# Side-chain swaps in an antibody Fv against a bacterial DUF3606 domain-containing protein

Target sequence: MGSETETTTKVNKYKVERVEKTEAPDGMPEGNWHRYVIGQGSSRIEGLKTGTLKAVTQHAQTVAEDLNSRAGKGNSAYAARKRK

Starting Fv: VH: EVQLLESGGGLVQPGGSLRLSCAASGFYVEFHLISWVRQAPGKGLEWVSSIFANLNLEYYADSVKGRFTISRDNSKNTLYLQMNSLRAEDTAVYYCARLGNKGSSSGSSERVWGQGTTVTVSS VL: QAVLTQPASLSASPGASASLTCTLRSGSSVSIYYRYWYQQKPGSPPQYLLRYNSDSDKQQGSGVPSRFSGSKDASANAGILLISGLQSEDEADYYCMIYHKGGEVFGGGTKLTVL

The predicted pose of the binder on its target:
């Protein structure tokens, strides 16, 4: 709860929280799959990518940067969260 | 809450075109395998196309290859199905459906379906 | 190319069991496919029931009663959806599906009637 008289849109940074080995998603070939979790405050996003742990972690960091860029422009996929 | 909402269906003549939309909320579309599945009146389910955007993978059923194109616009969190050279046999309810992420701490193989949008191809 | 065959209809009495088969006909190896099962009632989208590969590699859909279960008959190259203790609300169309070469293959569906 921010101040009682104003609506504050605090843009917490999206951050990579973990990257872990996982199974191929349904319908995808076997491979070196990893799931990555990107958090923003209490929100979590999960993504999937093949590659080494290092490569997927770098990919996830790029995704977090892109999500932060989108948030700075005022729109997110969770539009119902932030309507004024 | 995860939701998918299809739109863009309607009545169109053979040889015409339509673009269907699948607007997503509660998740970002580029991180999931998402499919279009159709059902003609009184008939069974038929897979049409799938996309996994962050992997640059797109798949099409043989019956629609060369006529349909799946795509997305990440800024709108929306998938599209561009349907060209439509035929009477393309008449169906079109569903978009997101695949659950197997192995996720919150996930399952449970598929999330939209409510569908109706395409009628008739003279 | 892969083809899934399901019987078009099946009837059973309330309280009985129904076995719905899904036979894969293909030149492809049969033992590597998960069988996915969906229920569809009139006017509604399909709903996920379960997937089955083996007793140690299966998954029940959220909220799906335990009277729905999967199995297979490897000699017939068939997946099986077993519904025990049939109830009137189990009357529906049932589809099986596999992932094949990046795509999805659905069976033709079975209309289950509970009389």
């Amino acid at each position: 709860m921010g101040s009682e008289t104003e609506t504050t849109t605090k843009v917490n940074k999206y951050k990579v929280e973990r990257v872990e080995k996982t199974e191929a998603p349904d319908g995808m070939p076997e491979g070196n799959w990893h799931r990555y979790v990107i958090g923003q405050g209490s929100s979590r996003i999960e993504g999937l990518k093949t590659g080494t742990l290092k490569a997927v972690t770098q990919h996830a960091q790029t995704v977090a940067e892109d999500l932060n860029s989108r948030a700075g422009k005022g729109n997110s996929a969770y539009a119902a969260r932030k309507r004024k | 809450e995860v939701q998918l909402l299809e739109s863009g269906g309607g009545l169109v003549q053979p040889g015409g075109s339509l673009r269907l939309s699948c607007a997503a909320s509660g998740f970002y579309v580029e991180f999931h395998l998402i499919s279009w599945v159709r059902q003609a009146p009184g008939k069974g389910l038929e897979w049409v196309s799938s996309i996994f955007a962050n992997l640059n993978l797109e798949y099409y059923a043989d019956s629609v290859k060369g006529r349909f194109t799946i795509s997305r616009d990440n800024s709108k969190n929306t998938l599209y199905l561009q349907m060209n050279s439509l035929r009477a046999e393309d008449t169906a309810v079109y569903y978009c459906a997101r695949l659950g992420n197997k192995g996720s701490s919150s996930g399952s193989s449970e598929r999330v379906w939209g409510q569908g949008t109706t395409v009628t191809v008739s003279s | 190319q892969a083809v899934l065959t399901q019987p078009a209809s099946l009837s059973a009495s309330p309280g009985a069991s129904a076995s719905l088969t899904c036979t894969l006909r293909s030149g492809s190896s049969v033992s590597i496919y998960y069988r996915y099962w969906y229920q569809q009632k009139p006017g509604s989208p399909p709903q996920y029931l379960l997937r089955y590969n083996s007793d140690s590699d299966k998954q029940q859909g959220s909220g799906v009663p335990s009277r729905f279960s999967g199995s297979k008959d490897a000699s017939a190259n068939a997946g099986i959806l077993l519904i025990s203790g049939l109830q009137s609300e189990d009357e529906a169309d049932y589809y099986c599906m596999i992932y094949h070469k990046g795509g999805e293959v659905f069976g033709g569906g079975t209309k289950l009637t509970v009389l």

HC and LC mark the binder's heavy and light chains, each numbered sequentially rather than by an antibody scheme. All structures and outcomes were computed, not measured.

The site combined target strands (W33, R35, Y36, I45 to K49), a helix bearing V63, and an acidic loop (E23 to M28). HC CDR1 and CDR2 laid hydrophobic side chains across it, HC CDR3 made polar contacts, and the LC met the loop.

## 1. LC Y34H

LC Y34, in CDR1, had no lasting contact with the target. Predicted binding strength for the Y34H variant was higher than for the starting design, and the swap was kept. The histidine lay against target D26, suggesting that a smaller polar ring suited the acidic loop.

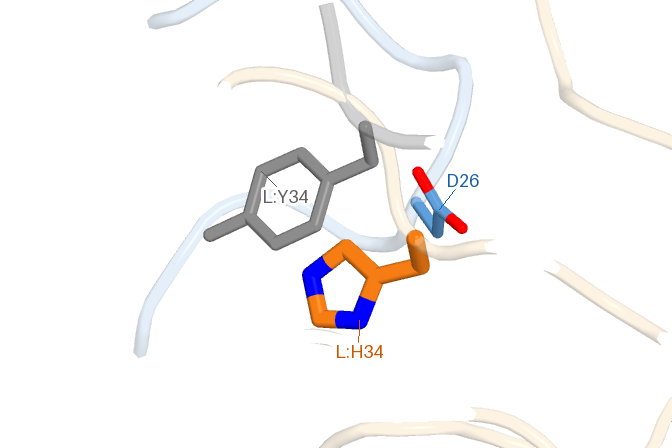
LC Y34H is shown beside target D26, with the old side chain gray, the new one orange and the target blue. Each close-up shows one of several predicted models, with close polar atoms joined by dashes; a bond that most other predictions lack is treated as absent in the text.

## 2. LC H34Y + LC Y99H

LC H34 touched target D26, while LC Y99, in CDR3, touched D26 and G27. The pair was predicted to bind about as well as the best design so far and was not kept. Both new rings reached target D26, so that contact alone did not explain histidine's earlier advantage. The swaps may have offset each other.

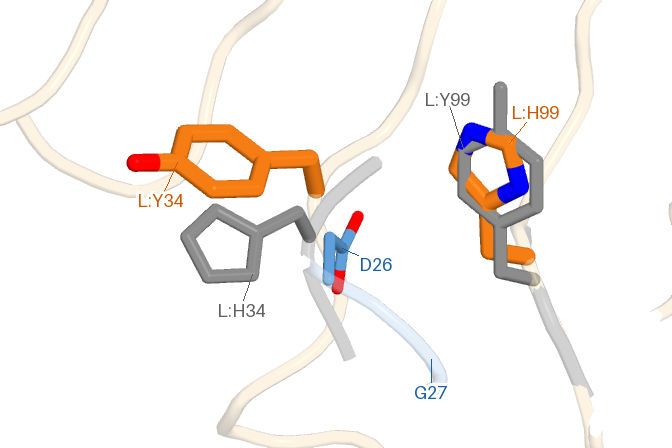
LC H34Y + LC Y99H are shown with target D26 and G27.

## 3. HC N54Q + HC G103Q

HC N54, in CDR2, grazed target Y36 and K49, and the backbone of HC G103, in CDR3, hydrogen-bonded to target R35. Given both swaps, modelled binding stayed level, and neither was retained. HC Q54 hydrogen-bonded to target Y36 and K49, and HC Q103 added contacts along target T22 to P25, without evident benefit.

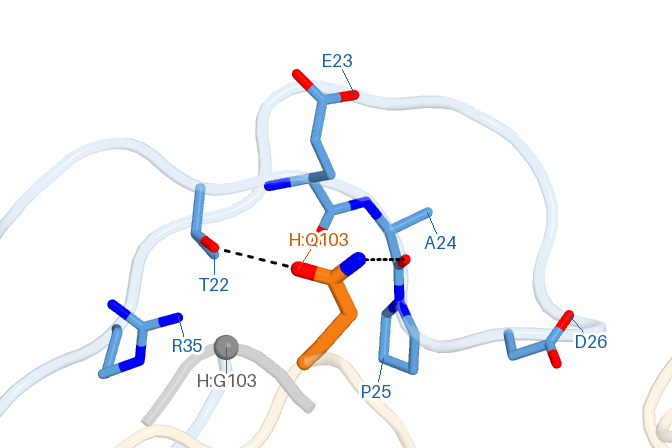
HC G103Q is shown with target T22 to D26 and R35.

## 4. HC E30F

HC E30, in CDR1, formed a salt bridge with target R70. The computed effect of E30F on binding was positive, and it was carried forward. The binder shifted, and the phenylalanine settled against target Y78. Aromatic packing was probably worth more here than the ion pair, whose charges must give up favorable contact with water.

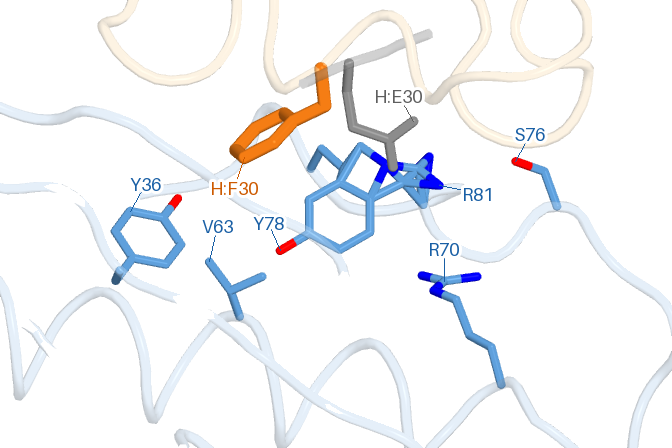
HC E30F is shown among target residues including V63, R70 and Y78.

## 5. HC F30E + HC E58D

HC F30 rested on target Y78, whereas HC E58, in CDR2, had no regular partner. Carrying both swaps, the modelled complex appeared less stable than the best design so far, which stood. In a shifted pose, HC E30 traded target Y78 for R70 again. Losing the ring was the likelier cause, though this variant could not separate the swaps.

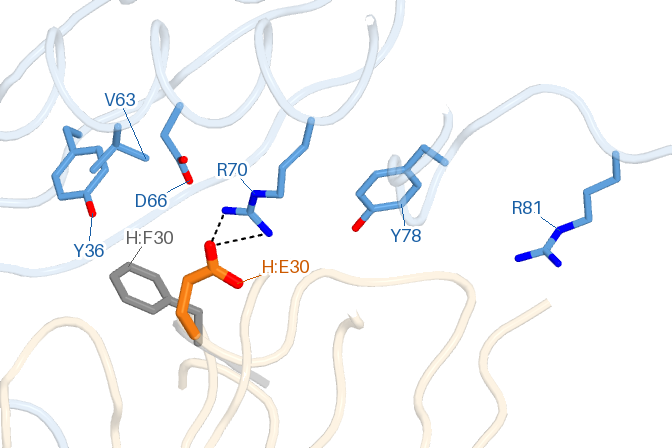
HC F30E is shown among target residues including D66, R70 and Y78.

## 6. LC Y99Q

LC Y99 lay against target D26 and G27. Predicted binding strength for the Y99Q variant was far lower than for the best design so far, so tyrosine stayed. The binder could not be placed reliably, leaving no contacts to interpret. Since histidine had been tolerated in variant 2, a flat ring may be what this position needed.

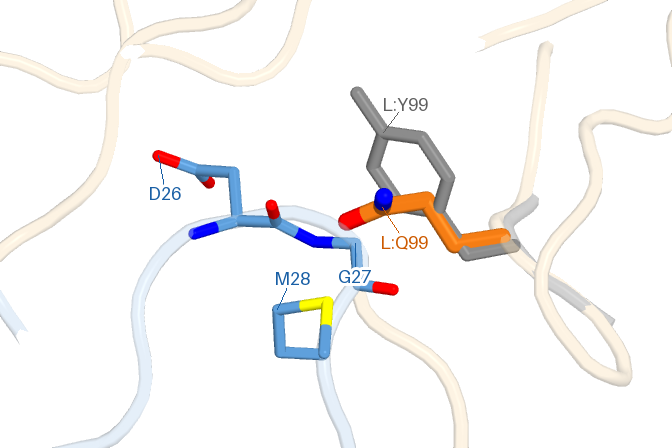
LC Y99Q is laid onto the earlier design's pose, beside target D26, G27 and M28.

## 7. HC N54E

HC N54 by now hydrogen-bonded to target Y36, H59 and the L48 backbone. N54E was predicted to make the Fv bind better and was adopted. Glutamate kept the bonds to target Y36 and H59 and also pressed against both rings. Its reach and charged acceptor group plausibly suited them. The similarly long but neutral glutamine had brought no gain, albeit in a paired swap on an earlier design.

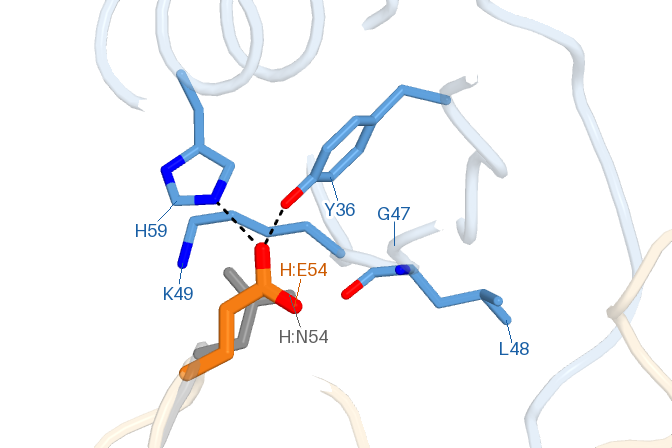
HC N54E is shown with target Y36, G47 to K49 and H59.

## 8. HC L33I + HC K102S

HC L33, in CDR1, touched target G27, and HC K102, in CDR3, ran along the acidic loop, forming a salt bridge with target E23. Given these swaps, computed binding dropped, and both were discarded. HC I33 met target P25 and M28, while HC S102 hydrogen-bonded to the loop but lacked the bridge. The missing charge may have mattered, although the isoleucine could also have contributed.

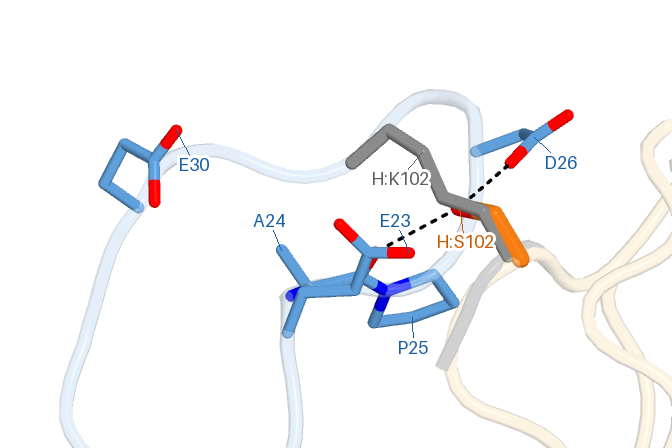
HC K102S is shown with target E23 to D26 and target E30.

## 9. HC F30E

HC F30, still against target Y78, was now swapped alone. The predicted effect on binding was negative, so phenylalanine remained. The salt bridge to target R70 returned but apparently did not repay the lost ring contact. This swap therefore lowered predicted binding even without HC E58D.

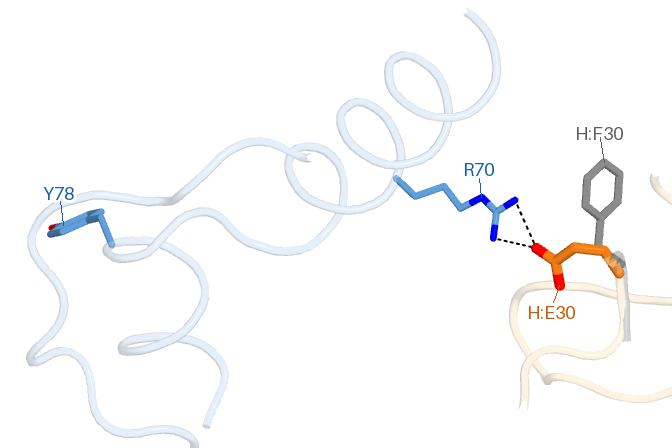
HC F30E is shown with target R70 and Y78.

## 10. HC S109K

HC S109, in CDR3, hydrogen-bonded to target D26. Carrying S109K, the modelled complex appeared less stable than the best design so far, and serine was retained. Lysine found no lasting partner, the binder moved, and HC N101 lost its backbone bond to target D26. The long side chain probably fitted poorly despite its complementary charge.

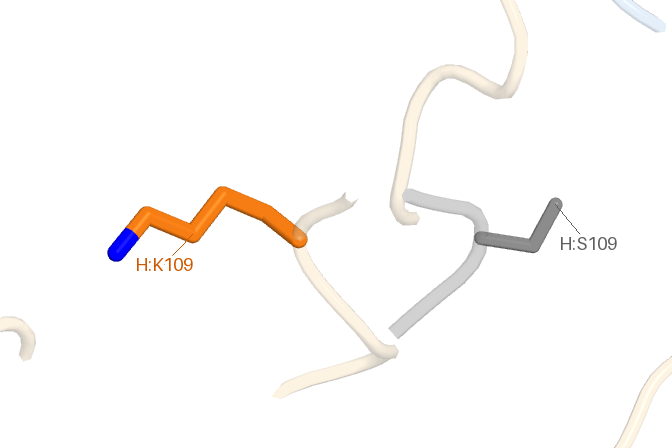
HC S109K is shown with the old binder laid onto the new pose and no target residue near enough to draw.

## 11. HC L55V

HC L55, in CDR2, sat against target W33 and K49. Predicted binding strength for the L55V variant was level with the best design so far, and leucine stayed. Valine reached the same residues in a shifted pose, suggesting that either aliphatic side chain could cover this patch.

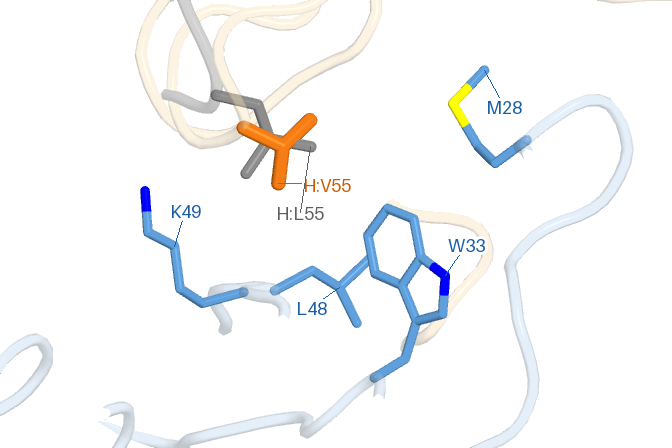
HC L55V is shown with target M28, W33, L48 and K49.

## 12. HC E58D + HC L99R

HC E58 had no persistent target contact, and HC L99, in CDR3, only brushed target D26. Together the swaps were predicted to make the Fv bind better, and both were kept. As the pose shifted, HC R99 lay along target P25 and D26 and hydrogen-bonded to the D26 backbone, while HC D58 remained unengaged. An arginine reaching the acidic loop was the more plausible explanation, but it was never tested alone.

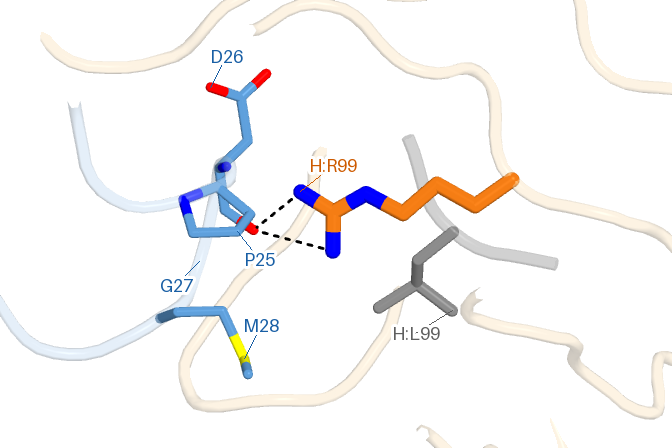
HC L99R is shown with target P25 to M28.

## 13. HC F31M

HC F31, in CDR1, nestled among target I45, V63 and Y78. Given F31M, modelled binding dropped, and the swap was set aside. With the binder repositioned, methionine met target Y36 and I45 to G47 but missed V63 and Y78. The rigid ring probably spanned strand, helix and loop better than a flexible chain.

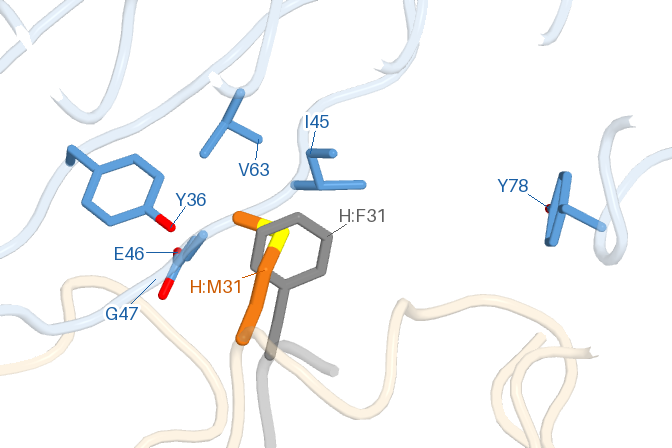
HC F31M is shown with target Y36, I45 to G47, V63 and Y78.

## 14. HC S105D

HC S105, in CDR3, hydrogen-bonded to target R18. The computed effect of S105D on binding was neutral, and it was not adopted. Aspartate formed salt bridges with target R18 and R35 but also sat near target E46, whose repulsion may have cancelled the gain.

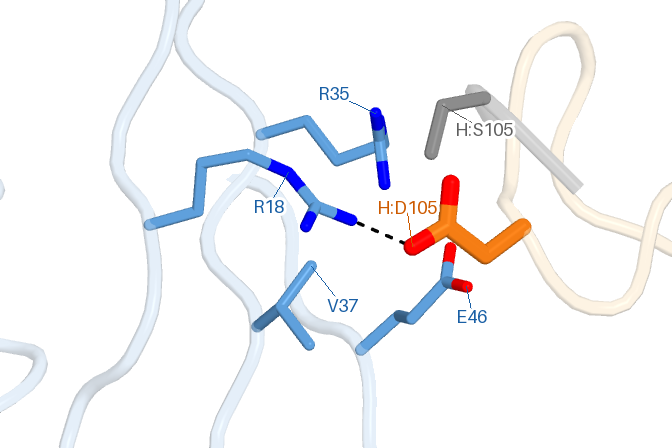
HC S105D is shown with target R18, R35, V37 and E46, the old binder laid onto the new pose.

## 15. HC F27K + HC Y28G

In CDR1, HC F27 made no sustained target contact, while HC Y28 leaned on target I45. Carrying both swaps, the modelled complex appeared far less stable than the best design so far, and they were rejected. HC K27 only skimmed target R70, HC G28 had no steady partner, and the altered pose cost HC F31 and HC E54 contacts. Removing both rings may have unsettled the CDR as well as uncovering target I45, though each swap's share was unknown.

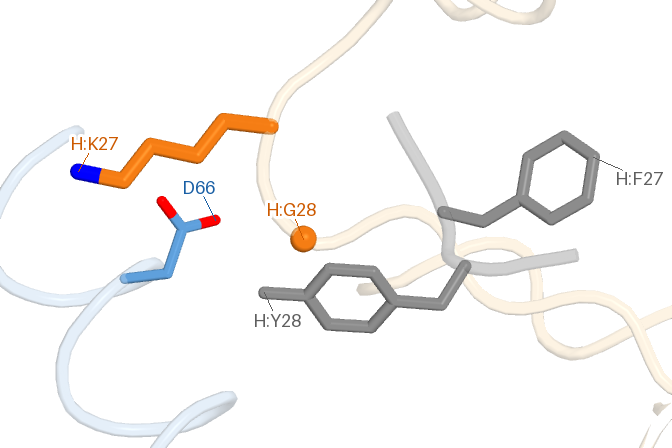
HC F27K + HC Y28G are shown with target D66, the old binder laid onto the new pose.

## 16. HC S104E

HC S104, in CDR3, made only glancing contact with target R35 and E46. Predicted binding strength for the S104E variant was level with the best design so far, which stood. Glutamate scarcely reached target E46, suggesting that this position contributed little.

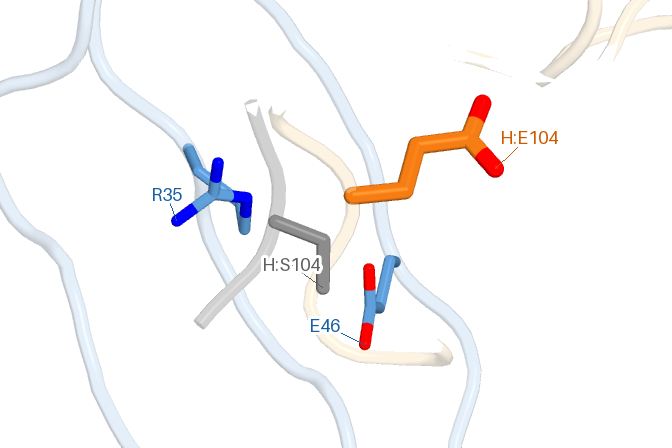
HC S104E is shown with target R35 and E46.

## The final design and what the target wants

Variant 12 was the best overall, with far better predicted binding than the start. It carried LC Y34H + HC E30F + HC N54E + HC E58D + HC L99R.

Final Fv: VH: EVQLLESGGGLVQPGGSLRLSCAASGFYVFFHLISWVRQAPGKGLEWVSSIFAELNLDYYADSVKGRFTISRDNSKNTLYLQMNSLRAEDTAVYYCARRGNKGSSSGSSERVWGQGTTVTVSS VL: QAVLTQPASLSASPGASASLTCTLRSGSSVSIYHRYWYQQKPGSPPQYLLRYNSDSDKQQGSGVPSRFSGSKDASANAGILLISGLQSEDEADYYCMIYHKGGEVFGGGTKLTVL

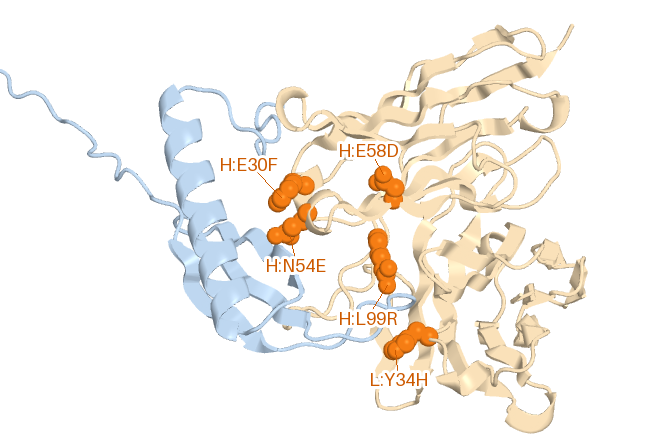
The final complex is shown with the target pale blue, the binder pale orange and the side chains changed from the start as orange spheres.

The predictions favored aromatic rings at HC 30 and 31, and probably HC 28, over the surface formed by target I45, V63 and Y78. They also favored glutamate at HC 54 against target Y36 and H59, and accepted leucine or valine at HC 55. At the target's acidic loop, they preferred histidine at LC 34, a ring at LC 99 and serine over lysine at HC 109. Long basic side chains at HC 99 and 102 also seemed to suit that loop, though the evidence came only from paired swaps.

The changes to avoid, by these predictions, were above all glutamine at LC 99 and the joint loss of the rings at HC 27 and 28, followed by glutamate at HC 30, methionine at HC 31, lysine at HC 109 and HC L33I + HC K102S. Acids at HC 104 or 105 offered no predicted gain, even where they formed new salt bridges.